# Pairing with an exposed strand: substitutions in a minibinder against UPF0260 protein E5163_00585

The surface covered here is mixed. A strand of the target offers its backbone for pairing, greasy side chains and cysteines lie beside it, a loop rich in glycine and proline borders it, and acidic residues sit at its edges. The target is UPF0260 protein E5163_00585, from Pseudomonadota, and the binder is a 77-residue minibinder. All structures and outcomes here are computed by a structure prediction model; no assay has measured binding.

Target sequence: MAADKPFYETKSLAQMSAHEWESLCDGCGKCCVLLLQDPEEEGGTVWRTDVGCRLLDLTTVRCSDYRNRHARVPGCVKLSPDNVGTLDWMPKTCAYRLIHEGKPLPDWHPLKTGDPDSTRKAGMSVHGRLVSERDLDEQEIEDRIVGENR

Starting binder sequence: QKQPDYPEALEKALKFIEKLRKKLEKLGLEFRIWILLPASPGGKDDPYYNNVMTVRVYYYDPKDGKWKYRDYYVRLN

In the starting model, binder strand 1 pairs with the target's strand: Ile35 with Gln37, and Leu37 with Leu35. Binder Arg32 and Trp34 lie near the target's Asp38 and Glu142. The binder's long loop, from Pro38 to Asn50, covers the target's loop around Val77, and its helix 1 rests on the target's Pro39 and Glu40.

## The loop after strand 1, and its neighbors

What does Ala39Val/Asp71Val do, with one substitution in the binder's long loop and the other in strand 3? This variant underperforms the starting design in silico, by a plain margin. Ala39 only grazes the target's Cys31, Val77 and Trp89, and Asp71 has no steady contact. The model offers no trustworthy arrangement for the variant, so the contacts don't explain the loss. The starting design remains the current lead.

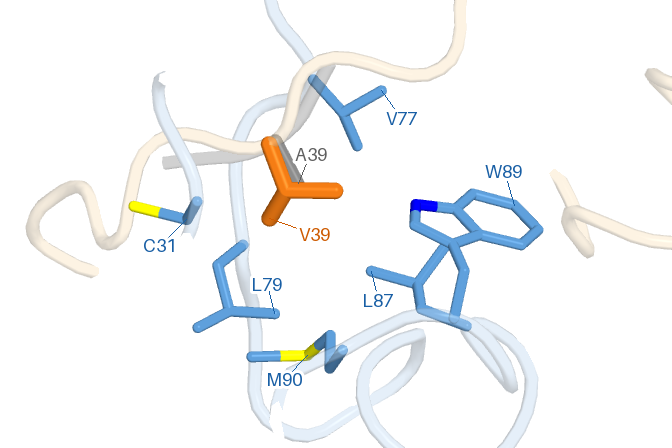
Close-up of Ala39Val, with the old side chain in gray, the new one in orange, and the target's Cys31, Val77, Leu79, Leu87, Trp89 and Met90 in blue. In every panel, a dashed line is a polar contact in that particular model; a bond that most other predictions lack is treated as absent in the text.

What if strand 1, the loop and strand 2 all change, as Ile35Phe/Pro38Lys/Ser40Gln/Tyr58Gln? The prediction puts this variant about level with the current lead, which stays. Phe35 keeps its strand pairing with the target's Gln37 and adds Pro39. Lys38 and Gln40 keep their backbone bonds to Val77, and Gln40 also reaches Cys32 and Cys76. Gln58 gains a hydrogen bond to Glu142. Binder Tyr6, however, loses its hydrogen bond to Gln37 and its packing on Trp89, which may offset these gains.

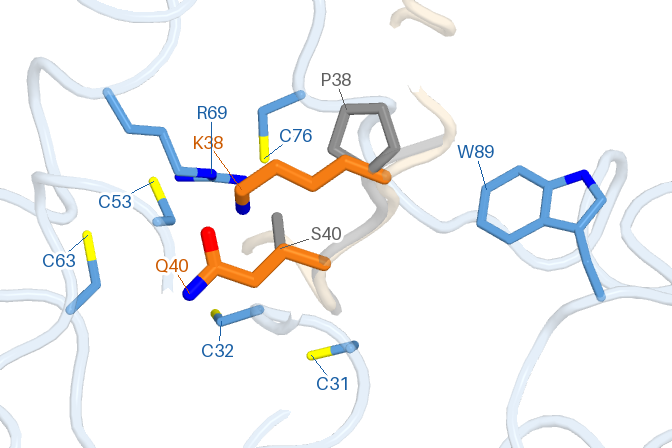
Close-up of Ser40Gln and Pro38Lys, with the target's Cys31, Cys32, Cys53, Cys63, Arg69, Cys76 and Trp89.

How does the binder respond to Ile33Met/Tyr58Lys, in strands 1 and 2? There is no clear predicted change, and the current lead stays. Met33 touches the target's Pro39 more lightly than Ile33 does. Lys58 gives up packing on Glu138 and Ile141 for a salt bridge with Glu142. A positive charge suits this acidic patch, though perhaps only enough to replace what the tyrosine provides.

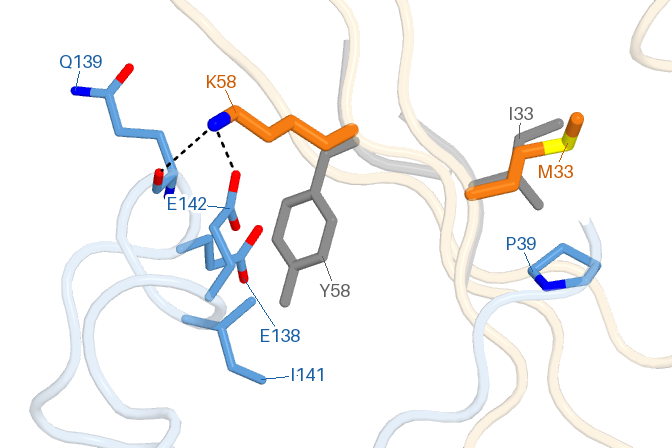
Close-up of Tyr58Lys and Ile33Met, with the target's Pro39, Glu138, Gln139, Ile141 and Glu142.

## The pairing strand and the charged edge

What follows from Ile17Val/Arg32Gln/Trp34Leu/Ile35Leu, one substitution in helix 1 and three in strand 1? The variant is predicted to destabilize the complex by a large margin, so it is set aside. In the lead, Arg32 forms salt bridges with the target's Asp38 and Glu142, while Trp34 packs across Leu36, Gln37, Asp38 and Glu142. Neutral glutamine cannot replace those salt bridges, a likely part of the loss. No dependable pose emerges, and the four substitutions cannot be separated.

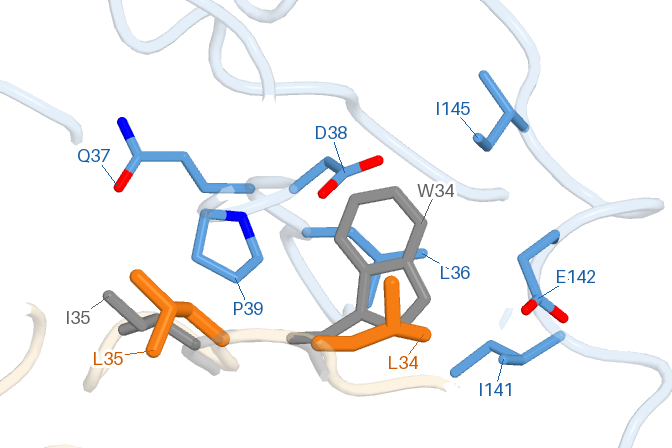
Close-up of Trp34Leu and Ile35Leu, with the target's Leu36, Gln37, Asp38, Pro39, Ile141, Glu142 and Ile145.

Does Pro41Trp/Tyr58Met, in the loop and strand 2, alter the prediction? The variant roughly ties with the current lead, which is kept. Trp41 leaves the target's Cys25 and Tyr96 and packs on Leu87 instead. Met58 holds on to Ile141 and swaps Glu138 for Glu140. Nearby, binder Trp67 gains a hydrogen bond to Glu140, while Gly42 loses its backbone bond to Tyr66. Contacts are exchanged more than added, which fits the small effect.

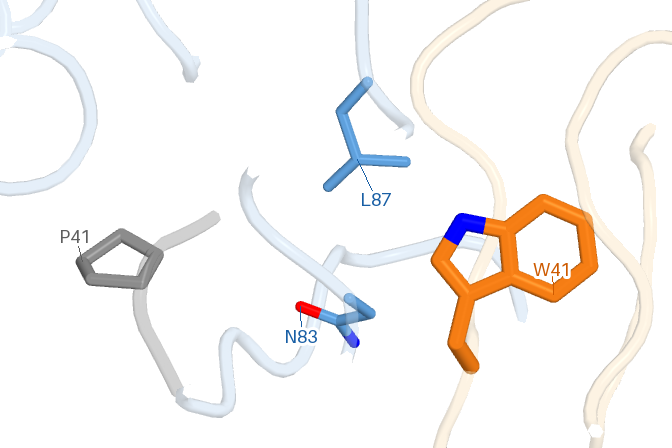
Close-up of Pro41Trp, with the old binder laid onto the new pose and the target's Asn83 and Leu87 drawn.

What becomes of the complex with Leu10Phe/Ser40Ala, in helix 1 and the loop? In silico it is neither ahead nor behind to any clear degree, and the lead is unchanged. Ser40 bonds to the target's Arg69 through its side chain and to Val77 and Leu79 through its backbone; Ala40 only brushes this area. Phe10 now packs on Gln37, which Leu10 merely grazes. That new contact may make up for the lost polar ones.

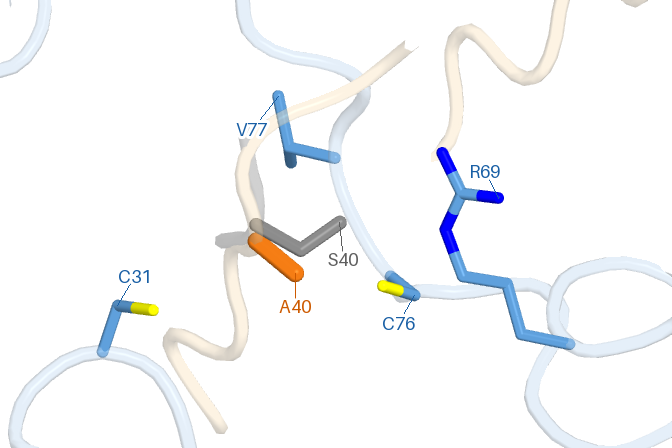
Close-up of Ser40Ala, with the target's Cys31, Arg69, Cys76 and Val77.

Can two arginines be exchanged for uncharged residues, as in Arg32Thr/Arg56Ile, in strands 1 and 2? This variant comes out plainly behind in the prediction and is not carried forward. Arg32 pairs with the target's Asp38 and Glu142. Arg56 pairs with Glu133, though it also sits near the like-charged Arg54. Losing both positive charges probably hurts beside so many acids, but the new pose is unreliable and the two effects are not isolated.

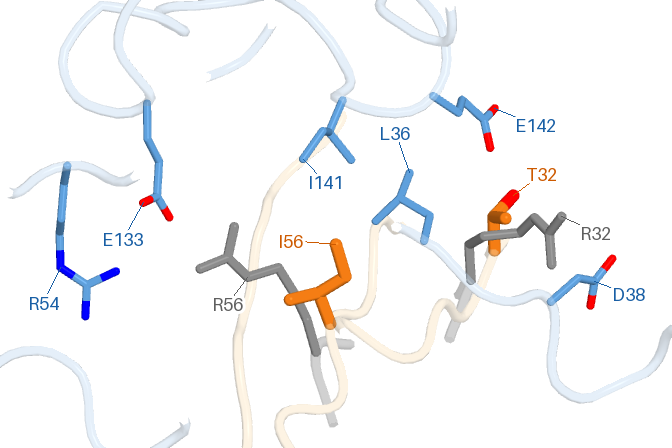
Close-up of Arg32Thr and Arg56Ile, with the target's Leu36, Asp38, Arg54, Glu133, Ile141 and Glu142.

## From the binder's first loop to its long loop

How does the design fare with Asp5Asn/Trp34Ser/Pro41Phe/Lys44Ile, spread over two loops and strand 1? A large predicted loss follows, and the lead stands. Before the change, Asp5 packs on the target's Thr86, Trp34 covers Leu36 and its neighbors, Pro41 meets Cys25 and Tyr96, and Lys44 bonds to the backbone of Ala14. Serine is far too small to cover what tryptophan covers, a plausible contributor. The model has no firm placement for the variant, so the blame stays shared.

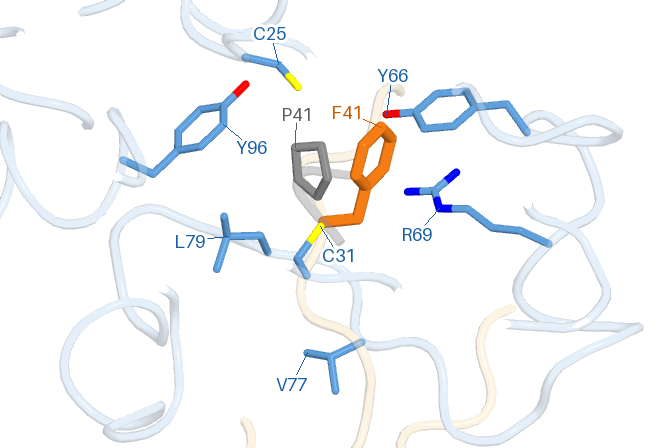
Close-up of Pro41Phe, with the target's Cys25, Cys31, Tyr66, Arg69, Val77, Leu79 and Tyr96.

What do larger side chains do in the long loop, as Ala39Met/Gly43Asn? The outcome is close to even, so the current lead remains. Met39 packs on the target's Cys31, Cys32, Leu34 and Cys53, where Ala39 only grazes its surroundings. Asn43 keeps contact with Glu22 and Tyr66 but loses Lys78. Binder Pro38 drops its packing on Gly75 and Cys76, a possible counterweight. Since methionine is tolerated here, size alone does not account for the result with Ala39Val/Asp71Val.

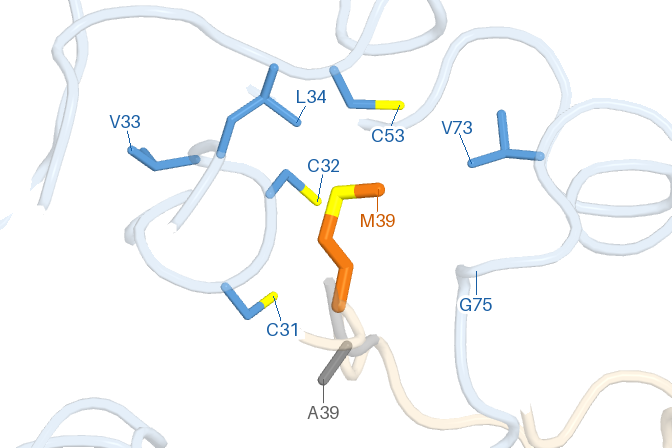
Close-up of Ala39Met, with the target's Cys31, Cys32, Val33, Leu34, Cys53, Val73 and Gly75.

What if two aromatic residues change, as Trp34Tyr/Tyr48His, in strand 1 and the loop? The variant is predicted to bind about as well as the current lead, which is retained. Tyr34 still packs on the target's Leu36 and adds a hydrogen bond to Glu142, but it gives up Gln37 and Asp38. Binder Arg32 loses its salt bridge with Asp38, and His48 only skims His70. Tyrosine is aromatic and can also hydrogen-bond, which may let it stand in for tryptophan.

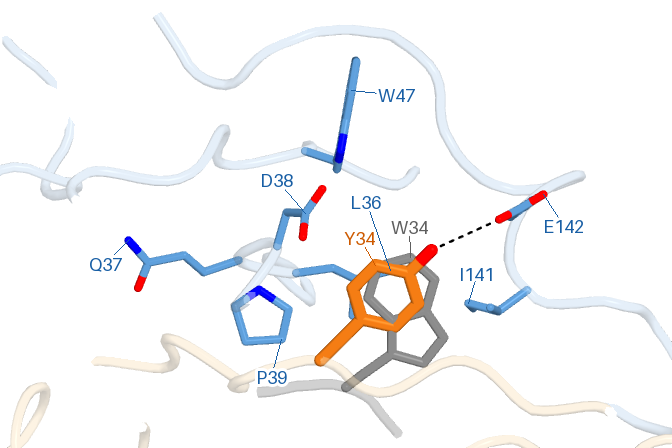
Close-up of Trp34Tyr, with the target's Leu36, Gln37, Asp38, Pro39, Trp47, Ile141 and Glu142.

And Tyr6Met/Leu10Val/Trp34Phe/Leu36Gln, across helix 1 and strand 1? It underperforms the lead heavily in silico and is dropped. Tyr6 hydrogen-bonds to the target's Gln37 and packs on Thr86 and Trp89; methionine has no hydroxyl to keep that bond, which may contribute. Phe34 is still aromatic, so an aromatic ring at 34 does not rescue this combination. The predicted pose is too uncertain to say more.

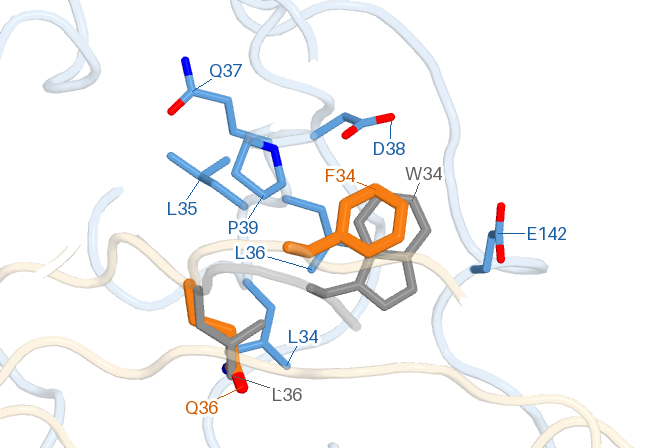
Close-up of Trp34Phe and Leu36Gln, with the target's Leu34, Leu35, Leu36, Gln37, Asp38, Pro39 and Glu142.

## Positions 37 and 38, where strand meets loop

What happens when Leu37Asn/Pro38Leu changes the end of strand 1 and the first loop residue? The variant comes out ahead in the prediction, and both substitutions enter the new current lead. Leu38 packs on the target's Cys32 and Leu34 and keeps the backbone bond to Val77. Asn37 keeps its pairing with Leu35 but no longer packs on Val46. Greasy Leu38 suits its greasy neighbors and may drive the gain, though the pair is not separated.

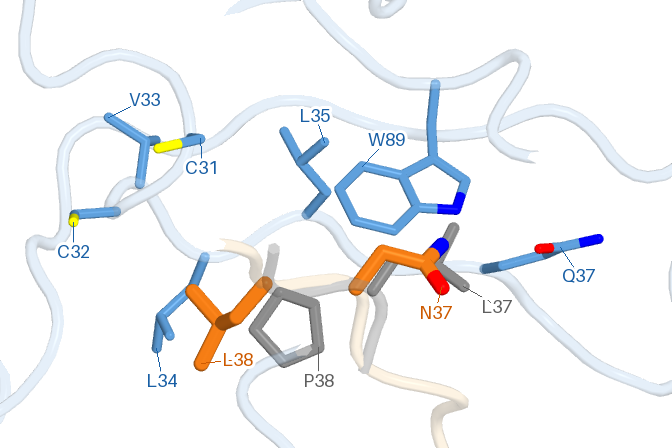
Close-up of Pro38Leu and Leu37Asn, with the target's Cys31, Cys32, Val33, Leu34, Leu35, Gln37 and Trp89.

With Leu38 in place, what does Asn37Leu/Arg70Lys do, in strands 1 and 3? A large predicted gain makes this the current lead, with both substitutions kept. Leu37 again packs on the target's Val46 as well as Leu35 and Trp89, and binder Tyr6 regains Trp89. Position 70 has no steady contact before or after. Nonpolar leucine probably suits this pocket better than polar asparagine, although Arg70Lys is not ruled out as a contributor.

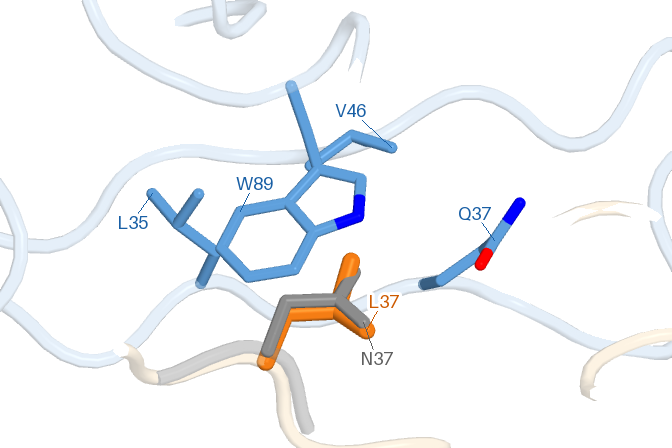
Close-up of Asn37Leu, with the target's Leu35, Gln37, Val46 and Trp89.

Is the shape of the greasy residue at 38 important? Consider Leu38Ile/Lys44Tyr/Tyr49Asp/Met53Leu, three loop substitutions and one in strand 2. The prediction shows no clear difference, so the lead holds. Ile38 keeps the target's Leu34 and the backbone bond to Val77, trading Cys32 and Cys53 for Gly75 and Cys76. Tyr44 loses the lysine's bonds to the backbone of Ala14 and Met16. Asp49 lets go of His70 and Ala71, but binder Tyr48 picks both up, which may balance the change.

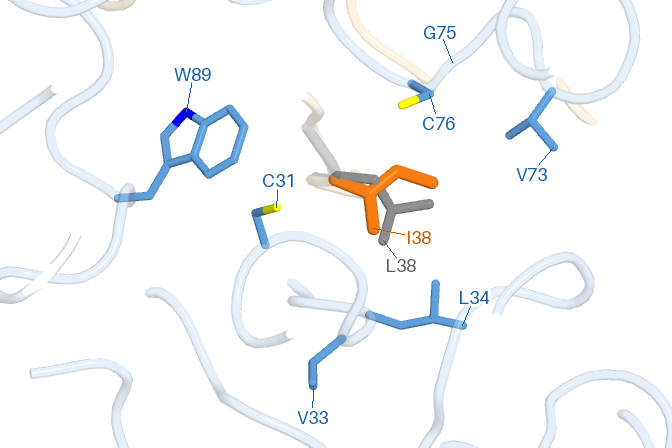
Close-up of Leu38Ile, with the target's Cys31, Val33, Leu34, Val73, Gly75, Cys76 and Trp89.

How much side chain does position 37 need? Leu37Val/Lys68Arg, in strands 1 and 3, offers a test. It is predicted to weaken the complex plainly, and the lead stays. Val37 keeps its pairing with the target's Leu35 and its packing on Leu35 and Trp89 but loses Val46. Valine is shorter than leucine, a likely reason, while Lys68 gives up only a light touch on Glu138.

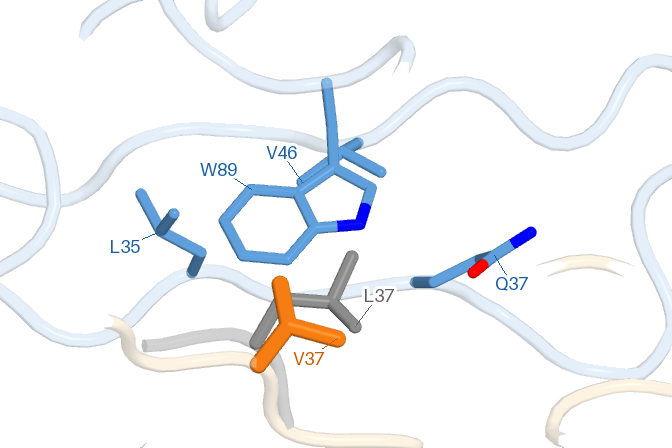
Close-up of Leu37Val, with the target's Leu35, Gln37, Val46 and Trp89.

## The long loop over Arg69 and Val77, and the binder's N-terminus

What does Leu24Tyr/Ser40Tyr/Tyr49Glu/Val52Ile bring, with substitutions in helix 1, the loop and strand 2? The variant outperforms the lead in silico, a plain gain, and all four substitutions are carried forward. Tyr40 packs on the target's Tyr66, Arg69, His70, Cys76, Val77 and Lys78 while keeping its backbone bonds to Val77 and Leu79. Ile52 adds Gly75 to Pro74. Tyr24 and Glu49 have no steady contact. The broad aromatic side chain at 40 is a likely contributor, but not an isolated one.

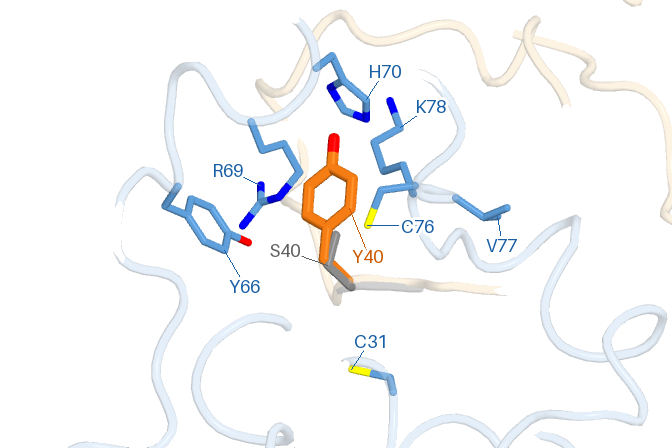
Close-up of Ser40Tyr, with the target's Cys31, Tyr66, Arg69, His70, Cys76, Val77 and Lys78.

Can the binder's first residues add anything, as with Gln3Tyr/Glu18Lys, in the opening loop and helix 1? The variant is predicted to be on a par with the lead, which stays. Tyr3 packs on the target's Val77, and binder Lys2 gains a salt bridge with Asp88. In return, Tyr6 loses its packing on Thr86 and Trp89. Lys18 has no steady contact. The gains and losses may cancel.

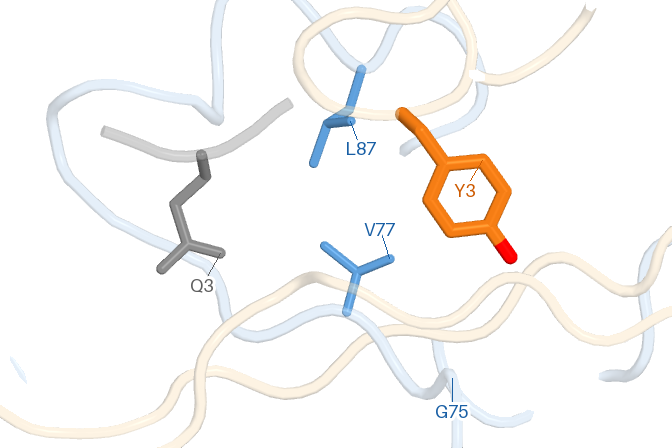
Close-up of Gln3Tyr, with the old binder laid onto the new pose and the target's Gly75, Val77 and Leu87 drawn.

What of Tyr40Val/Tyr48His/Ile52Leu/Tyr58Phe, in the loop and strand 2? It falls plainly behind the lead in the prediction and is not kept. Val40 retains its backbone bonds to the target's Val77 and Leu79 but loses packing on Tyr66, His70 and Lys78. His48 gives up its bonds to Pro74 and Lys78. Phe58 keeps Ile141 and gains Glu138. Valine's smaller size at 40 may explain part of the loss, though four substitutions share it.

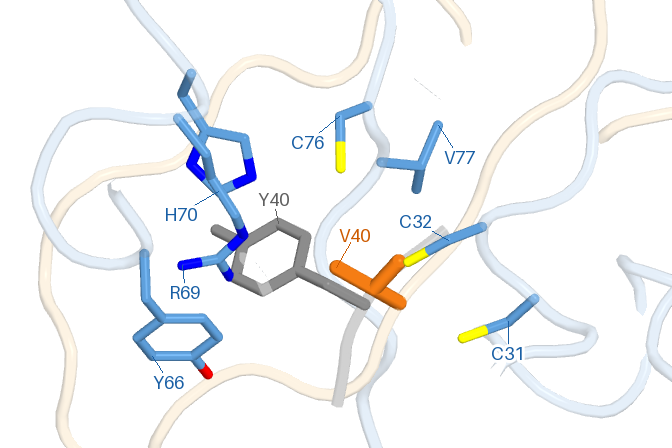
Close-up of Tyr40Val, with the target's Cys31, Cys32, Tyr66, Arg69, His70, Cys76 and Val77.

Does Gln3Tyr behave differently beside another partner, as Gln3Tyr/Glu30Lys, both in loops? The result is again roughly even, and the lead is unchanged. Tyr3 packs on the target's Val77 and Lys2 pairs with Asp88, as before. Tyr6 loses its hydrogen bond to Gln37 and its packing on Thr86. Lys30 makes no steady contact. Here too, new contacts at the N-terminus may be paid for next door.

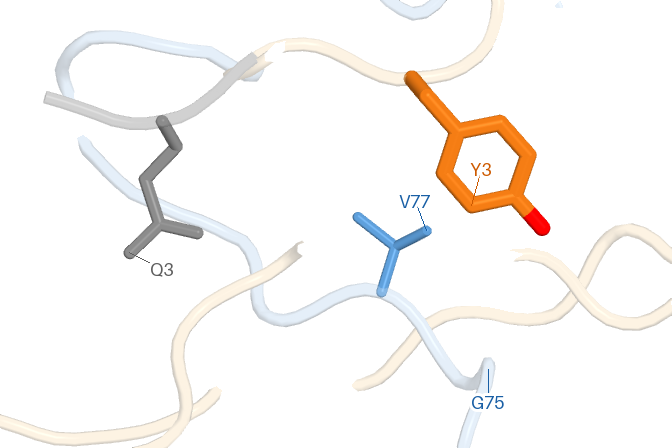
Close-up of Gln3Tyr beside Glu30Lys, with the old binder laid onto the new pose and the target's Gly75 and Val77 drawn.

## The whole interface

The best design overall is the lead that gained Tyr40. It differs from the start by Leu24Tyr, Pro38Leu, Ser40Tyr, Tyr49Glu, Val52Ile and Arg70Lys, and it is predicted to bind far better than the starting design.

Final binder sequence: QKQPDYPEALEKALKFIEKLRKKYEKLGLEFRIWILLLAYPGGKDDPYENNIMTVRVYYYDPKDGKWKYKDYYVRLN

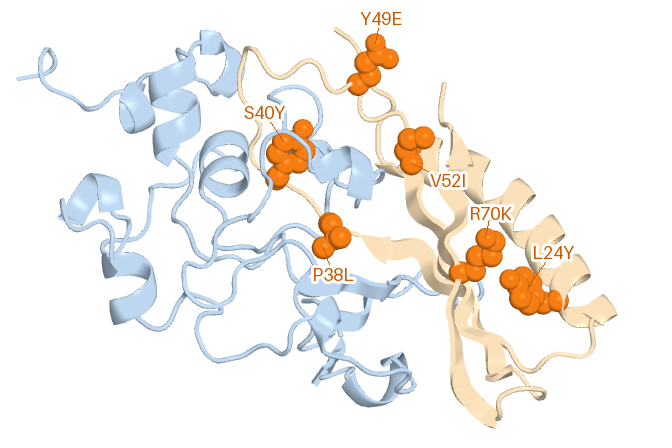
The whole final complex, with the target in pale blue, the binder in pale orange, and the side chains that differ from the start as orange spheres.

## What this target wants from a binder

The predictions favor a strand that pairs with the target's Leu35 and Gln37 and carries leucine at binder position 37, against Leu35, Val46 and Trp89. Asparagine and valine both fare worse there, though each comparison includes a second substitution. At 38, a greasy leucine is favored, and isoleucine appears to serve about as well.

At 40, a broad aromatic residue is the best supported choice: tyrosine arrives with a gain and its replacement by valine with a loss, both in mixed variants. At 34, tryptophan or tyrosine seems suitable, while leucine, serine and phenylalanine appear only in variants that lose heavily. Arginine at 32 faces the acidic Asp38 and Glu142, and both variants that remove its charge fall behind.

Position 58 looks forgiving, since glutamine, lysine and methionine all leave the prediction about level. The changes to avoid are those that strip charge from 32, shrink 34, or put a polar or shorter residue at 37. It also pays to watch Tyr6, because contacts gained elsewhere can come at its expense.